The binder covers a mostly helical surface of the DUF4398 domain-containing protein from Ectothiorhodosinus mongolicus, where hydrophobic side chains lie among polar and charged ones. It is a nanobody (VHH) of 114 residues, and both chains are numbered sequentially, without an antibody numbering scheme. All structures and binding effects described here are computed predictions, not experimental observations.

Target: MTAPVQEMSNARQTIQAARDAGAKTHAPEMLEQAEQLLQQASQELEEGDYISARNSALKAKQEAIQARQNALQKKQNE

Starting design: QVQLVETGGGLVQPGGSLRLSCTASGFTFSNYIMTWYRQAPGKQRELVAVIFSRTGKTNYTDSVRGRFTISRDNTKNMVYLQMNSLKPEDTAVYYCNVFLDDSWGQGTQVTVSS

Co-folded model of the target and the binder:
């Protein structure tokens, strides 16, 4: 497996989309988890553990998608 | 603070070549993975090429593999993108970026047209 640079780039973009939707205010715990998983992926990448880095990046993206959805729902209810 | 300045863009015919340069400052350049992204009008910014800090290994998106070459000069804090066999679909603003960082330069325009 090659280095999962595309998966990690996608996770960063999804985290930014969650922030743009207001997740820092409306879904802060999910946003923080997504950020921690991407940081974990970065550490795993530096260690050469590309399987773990890919898995952590995919999980980060999943958490960011949920953070974004929750933030959008809470914005509508304000 | 991360500062990135992209240069070398321009207008070129299909099949032509360009060499992009990126001057980096505000961080310890040799410790960081460097990337090139591009953004065509109306499209999302996409990853093009990656060069690792210690090993110098490279990775490319499929549409440019074999045509583009990323390189770096750690003594000059420079990153480069050699673009050969250019196609109209390579038309975009090209950005260098520290991998996973949120700081972006202004980019450099590459236009491939007859």
């Amino acid at each position: 497996m090659t280095a999962p640079v595309q998966e990690m780039s996608n996770a960063r973009q999804t985290i930014q989309a969650a922030r743009d939707a207001g997740a820092k205010t409306h879904a802060p715990e999910m946003l923080e988890q997504a950020e921690q998983l991407l940081q974990q992926a970065s550490q795993e990448l530096e260690e050469g553990d590309y399987i773990s880095a890919r898995n952590s990046a995919l999980k980060a993206k999943q958490e960011a998608i949920q953070a974004r959805q929750n933030a959008l729902q809470k914005k509508q209810n304000e | 603070q991360v500062q990135l300045v992209e240069t070398g863009g321009g207008l070129v015919q299909p099949g032509g070549s360009l060499r992009l340069s990126c001057t980096a400052s505000g961080f310890t350049f040799s410790n960081y993975i460097m990337t090139w992204y591009r953004q065509a009008p109306g499209k999302q910014r996409e990853l093009v090429a990656v060069i690792f800090s210690r090993t110098g290994k490279t990775n490319y998106t499929d549409s440019v593999r074999g045509r583009f070459t990323i390189s770096r000069d750690n003594t000059k804090n420079m990153v480069y993108l050699q673009m050969n066999s250019l196609k109209p679909e390579d038309t975009a603003v090209y950005y260098c970026n520290v991998f996973l960082d949120d700081s972006w330069g202004q980019g450099t325009q590459v236009t491939v047209s007859s």

At the start, the binder's CDR2 lies over target A3, V5 and L45, while CDR3 meets V5, M8, R12, L38 and L45. From the framework, Y37 hydrogen-bonds to target S9 and R12, and L47 rests against V5 and Q6. Each design makes one substitution in the running best and is compared with it.

## Design 1: N59M

N59M, in CDR2, brings a predicted gain. The asparagine lies against target V5, and methionine keeps that contact while also reaching A3, although binder F52 loses touch with target L45. A flexible, nonpolar side chain probably suits these small hydrophobic residues better than an amide does. M59 is carried forward.

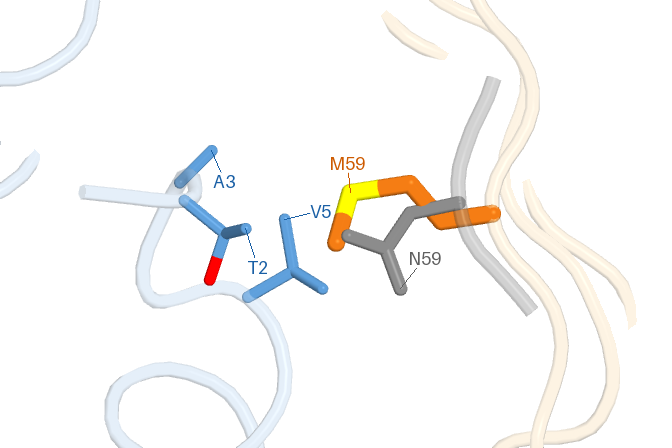
N59M beside target T2, A3 and V5, with the old side chain in gray, the new one in orange and target residues in blue. The close-ups each come from a single predicted structure, whose polar contacts are dashed; the description keeps to bonds found in a majority of the models.

## Design 2: F52L

With F52L, also in CDR2, the design ranks better. Phenylalanine contacts target A3 and V5, whereas leucine sits against L45 and E46. Binder I33 and S53 now engage target E46 too, the serine through backbone and side-chain hydrogen bonds, while binder L47 leaves target Q6. The smaller side chain may let the loop settle around the glutamate. L52 joins the running best.

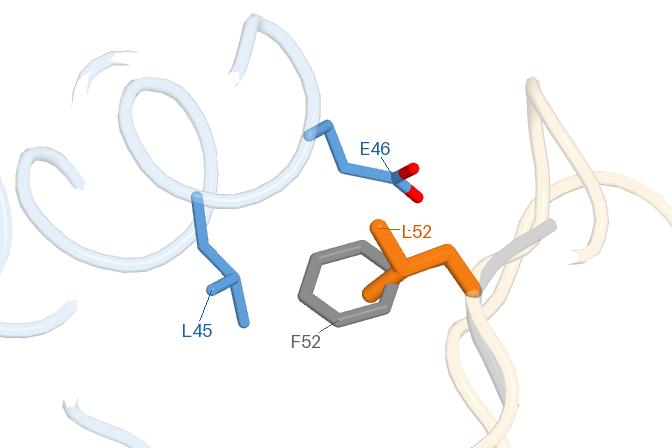
F52L near target L45 and E46, with the old binder laid onto the new pose.

## Design 3: V50M

The CDR2 substitution V50M is inferior by the score. Valine rests on target V5, but methionine only grazes L45. Despite new contacts elsewhere, binder F99 loses target V5 and L45, and binder L100 loses M8. The longer side chain seems to disturb the neighboring hydrophobic packing, and V50 stays.

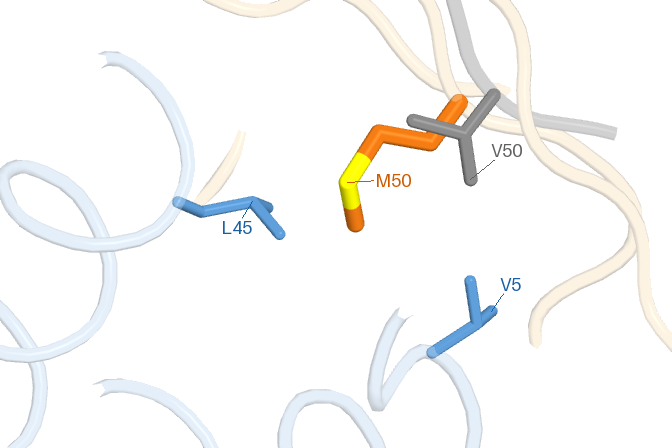
V50M with target V5 and L45.

## Design 4: I33H

I33H, in CDR1, produces a large predicted loss. Both side chains lie against target E46, so the contacts do not explain the result. A polar ring may be a poor replacement for an aliphatic side chain here.

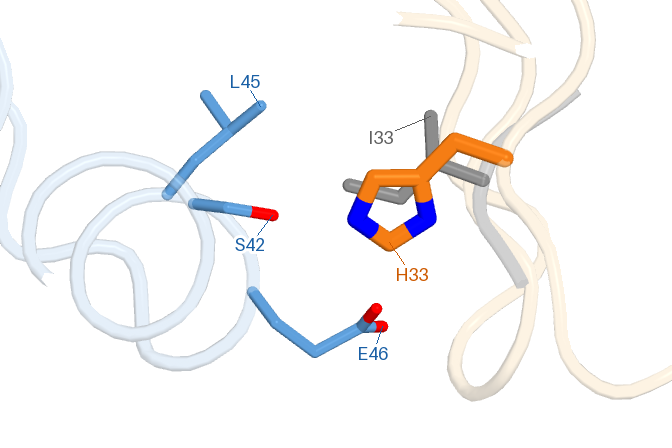
I33H alongside target S42, L45 and E46.

## Design 5: I33V

Shortening the same residue with I33V ranks worse. Valine still touches target E46, as isoleucine does, but binder L52 no longer does. Isoleucine's extra carbon may help CDR1 and CDR2 pack together around the glutamate, and I33 is retained.

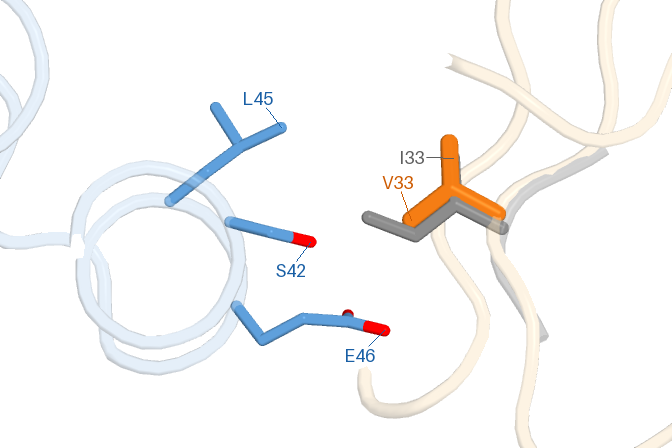
I33V alongside target S42, L45 and E46.

## Design 6: D102W

D102W, in CDR3, is far superior by the score. In the running best, the aspartate forms salt bridges with target R12 and R19. Tryptophan gives these up, spreads across R12, I15, Q16, R19 and E35, and makes a backbone hydrogen bond to Q16. Long polar side chains have hydrocarbon stems that an indole can cover, and burying this broad patch plausibly outweighs exposed charge pairs.

The rest of the interface adjusts. Binder Y37 trades its hydrogen bond to target R12 for contact with Q13, binder L47 and M59 gain target S9 and L45 respectively, and binder V50 and F99 leave target V5. W102 is carried forward.

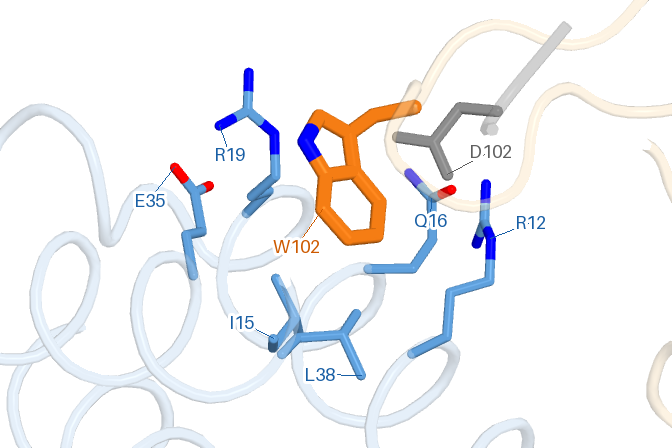
D102W among target R12, I15, Q16, R19, E35 and L38.

## Design 7: N97R

A large predicted loss follows N97R, in CDR3. Asparagine hydrogen-bonds to target R12, while arginine finds no stable partner, and several contacts shift elsewhere. Placing a long, positive side chain beside the target's own arginine probably causes repulsion or crowding.

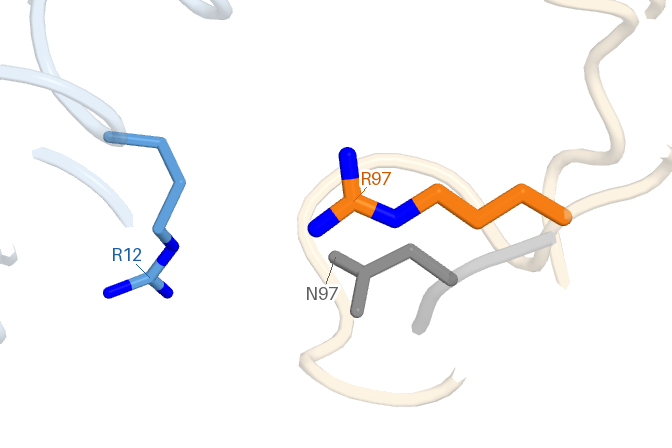
N97R next to target R12.

## Design 8: N97L

N97L leaves the ranking essentially unchanged. The hydrogen bond to target R12 gives way to a glancing contact, and binder Y37 takes over from W104 in lying against that arginine. The bond therefore appears dispensable, which suggests that size or charge accounts for the N97R result. The running best keeps N97.

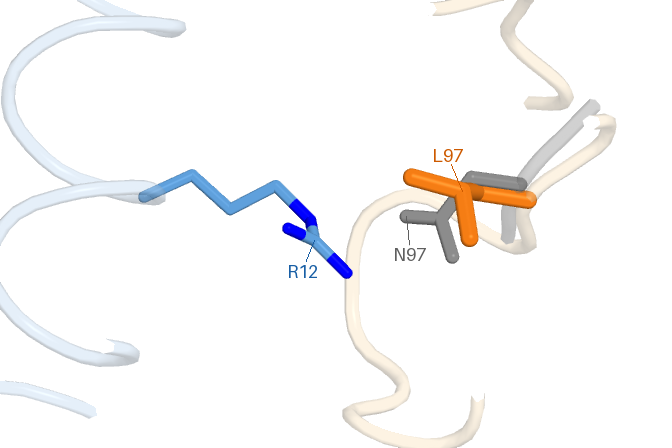
N97L next to target R12.

## Design 9: L100F

The design carrying L100F, in CDR3, ranks far worse. Leucine fits against target L38, Q39 and S42, but phenylalanine holds no lasting contact. Binder Y37 also loses target S9 and Q13, and binder M59 loses Y50. The ring may be too bulky for this site, displacing the binder more widely.

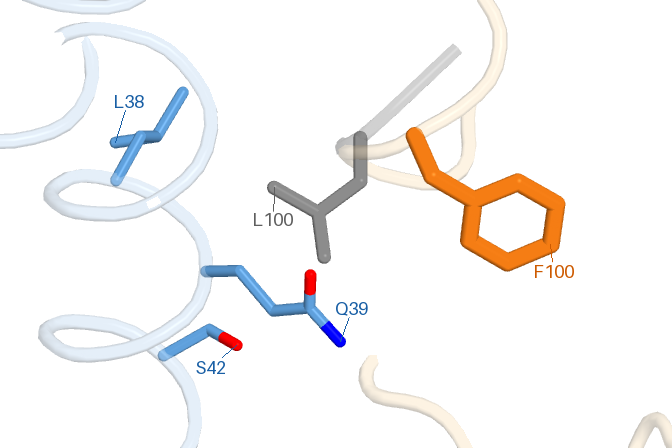
L100F by target L38, Q39 and S42.

## Design 10: L52H

L52H, in CDR2, is far inferior by the score. Leucine contacts target L45 and E46, whereas the histidine design cannot be placed reliably on the target, so its contacts cannot be interpreted. Together with F52L, this suggests that an aliphatic side chain suits the position better than a ring.

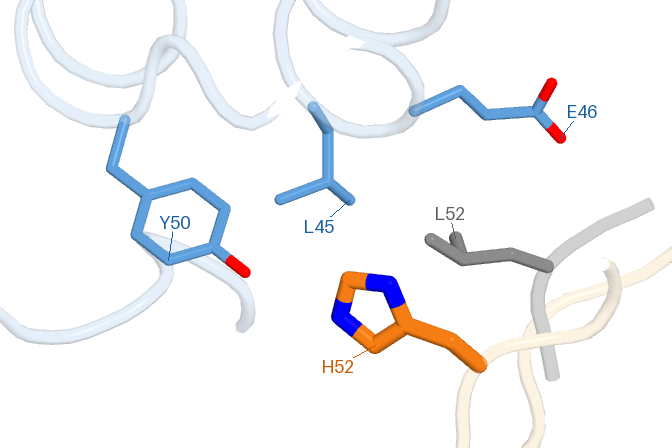
L52H with target L45, E46 and Y50.

## Design 11: L100I

L100I gives a predicted loss. Isoleucine keeps leucine's contacts with target L38 and Q39 but misses S42, and binder M59 parts from target Y50. Because the two side chains are isomers, shape is the likely cause: isoleucine branches closer to the backbone.

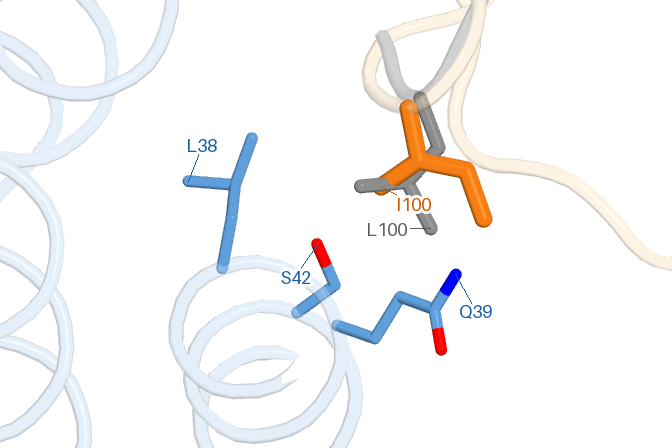
L100I by target L38, Q39 and S42.

## Design 12: I33Y

I33Y, in CDR1, ranks worse. Isoleucine by now touches target S42 and E46; tyrosine reaches M8, S42 and L45 and makes a backbone hydrogen bond to E46. Amid other shifts, however, binder L52 loses target E46 and binder M59 loses L45. The ring's wider reach seems to come at its neighbors' expense, consistent with a site sized for isoleucine.

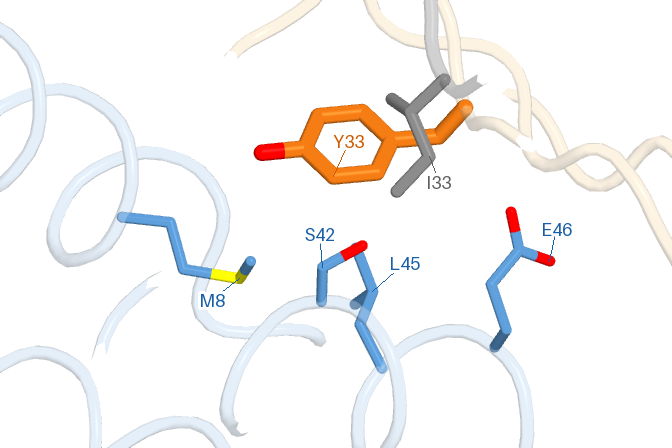
I33Y among target M8, S42, L45 and E46.

## Design 13: N31D

N31D, in CDR1, makes no appreciable difference to the score. Neither asparagine nor aspartate maintains contact with the target, so the added charge presumably faces solvent. N31 remains.

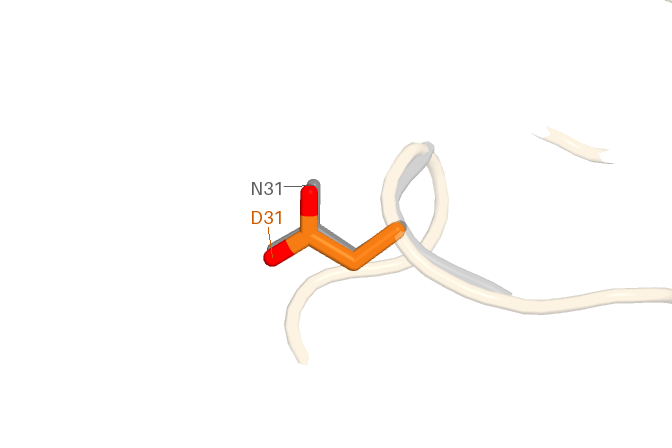
N31D, with no target residue close enough to be drawn.

## Design 14: K57T

After K57T, in CDR2, the design ranks about level with the running best. Lysine hydrogen-bonds to target Y50, and threonine has no persistent contact. That bond probably contributes little, as is common for flexible side chains that can bond to water instead. K57 is kept.

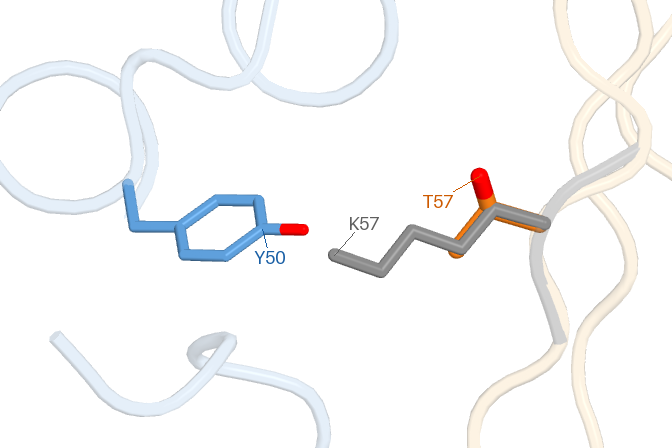
K57T near target Y50.

## Design 15: L100V

The CDR3 substitution L100V is inferior by the score. Valine retains target L38 and Q39 but lacks leucine's contact with S42. Binder M59 again loses target Y50, though binder Y37 gains R12. As with isoleucine, branching near the backbone seems to leave the site incompletely filled.

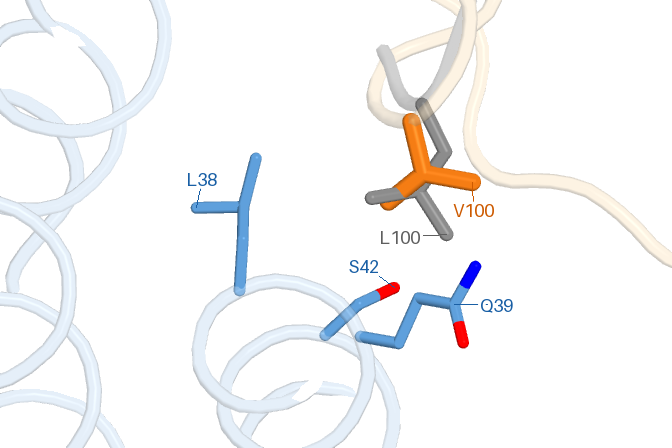
L100V by target L38, Q39 and S42.

## Design 16: S53T

S53T, in CDR2, results in a large predicted loss. Serine holds target E46 through backbone and side-chain hydrogen bonds, and threonine keeps neither. Binder R54 exchanges its backbone bond to E46 for a salt bridge, while binder L52 and M59 lose target L45 and Y50 respectively. The added methyl group probably prevents the close approach that these hydrogen bonds require.

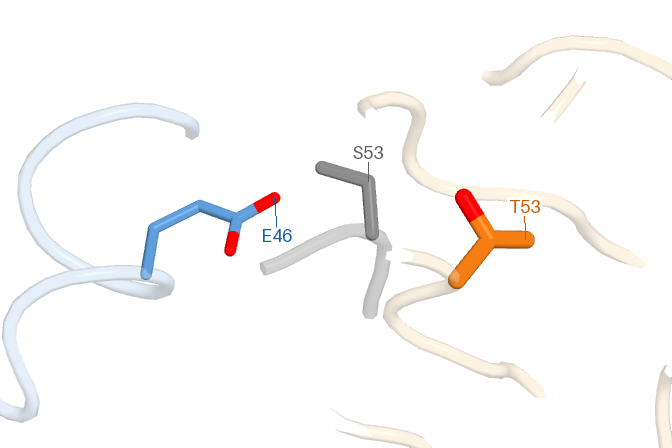
S53T beside target E46.

## Design 17: F99H

With F99H, in CDR3, the design ranks far worse. Phenylalanine lies against target M8, R12 and L38 and makes a backbone hydrogen bond to R12. Histidine replaces all of this with a hydrogen bond to S42, and binder Y37 loses target S9 and Q13. A smaller, polar ring appears unable to cover this largely hydrophobic patch.

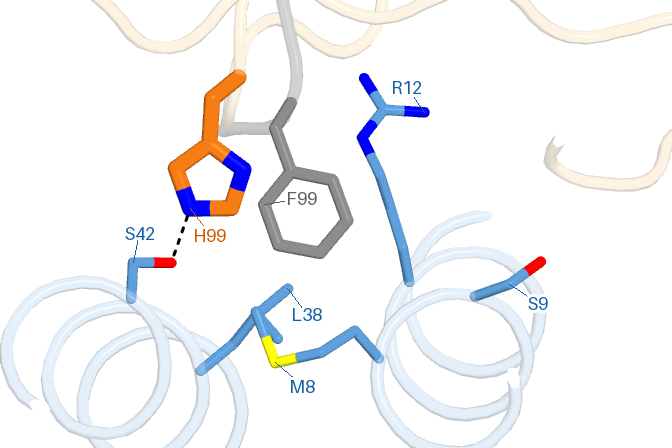
F99H among target M8, S9, R12, L38 and S42.

## Design 18: L100Q

L100Q leads to a predicted loss. Glutamine touches and hydrogen-bonds to target Q39 but gives up leucine's contacts with L38 and S42, and binder M59 loses target Y50. The polar bond evidently does not repay the lost packing. Every replacement tried here loses S42, which points to leucine's particular shape as its advantage.

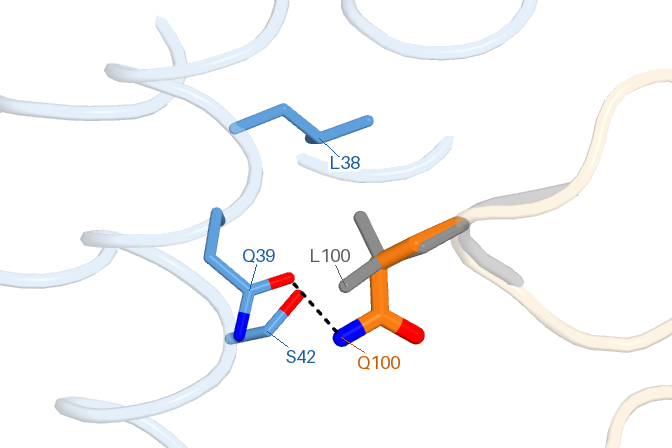
L100Q by target L38, Q39 and S42.

## What the predictions favor

The overall best is design 6, which combines N59M, F52L and D102W. It ranks far better than the starting design, and its interface is modelled with confidence.

Final design: QVQLVETGGGLVQPGGSLRLSCTASGFTFSNYIMTWYRQAPGKQRELVAVILSRTGKTMYTDSVRGRFTISRDNTKNMVYLQMNSLKPEDTAVYYCNVFLDWSWGQGTQVTVSS

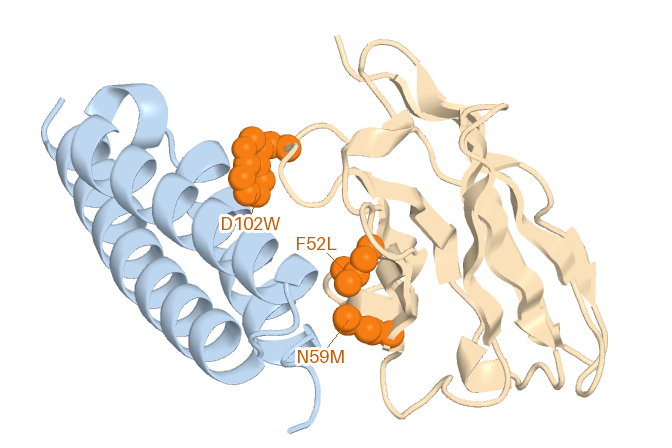
The whole final complex, with the target in pale blue, the binder in pale orange and the side chains that differ from the start as orange spheres.

In CDR3, the predictions favor broad, well-fitted nonpolar contact. Tryptophan at 102 covers the target from R12 to R19 and reaches E35, and is preferred to aspartate despite the nearby arginines. Phenylalanine at 99 covers target M8, R12 and L38, and leucine at 100 spans L38, Q39 and S42. Framework Y37, L47 and W104 also contact the target, but their contributions are untested.

In CDR1 and CDR2, the predictions favor aliphatic side chains of the right size: isoleucine at 33 and leucine at 52 around target E46, valine at 50, and methionine at 59 over target A3, V5, L45 and Y50. Serine at 53 lets the loop hydrogen-bond to E46. By contrast, the hydrogen bonds from binder 57 and 97 seem expendable, and position 31 tolerates a negative charge.

The predictions argue against histidine at 33, 52 or 99, arginine at 97 beside target R12, and extra bulk at 33, 50, 53 or 100. Shortening 33 or 100 also costs rank, as does making 100 polar or moving its branch point. A new hydrogen bond does not appear to compensate for giving up well-fitted hydrophobic packing on this surface.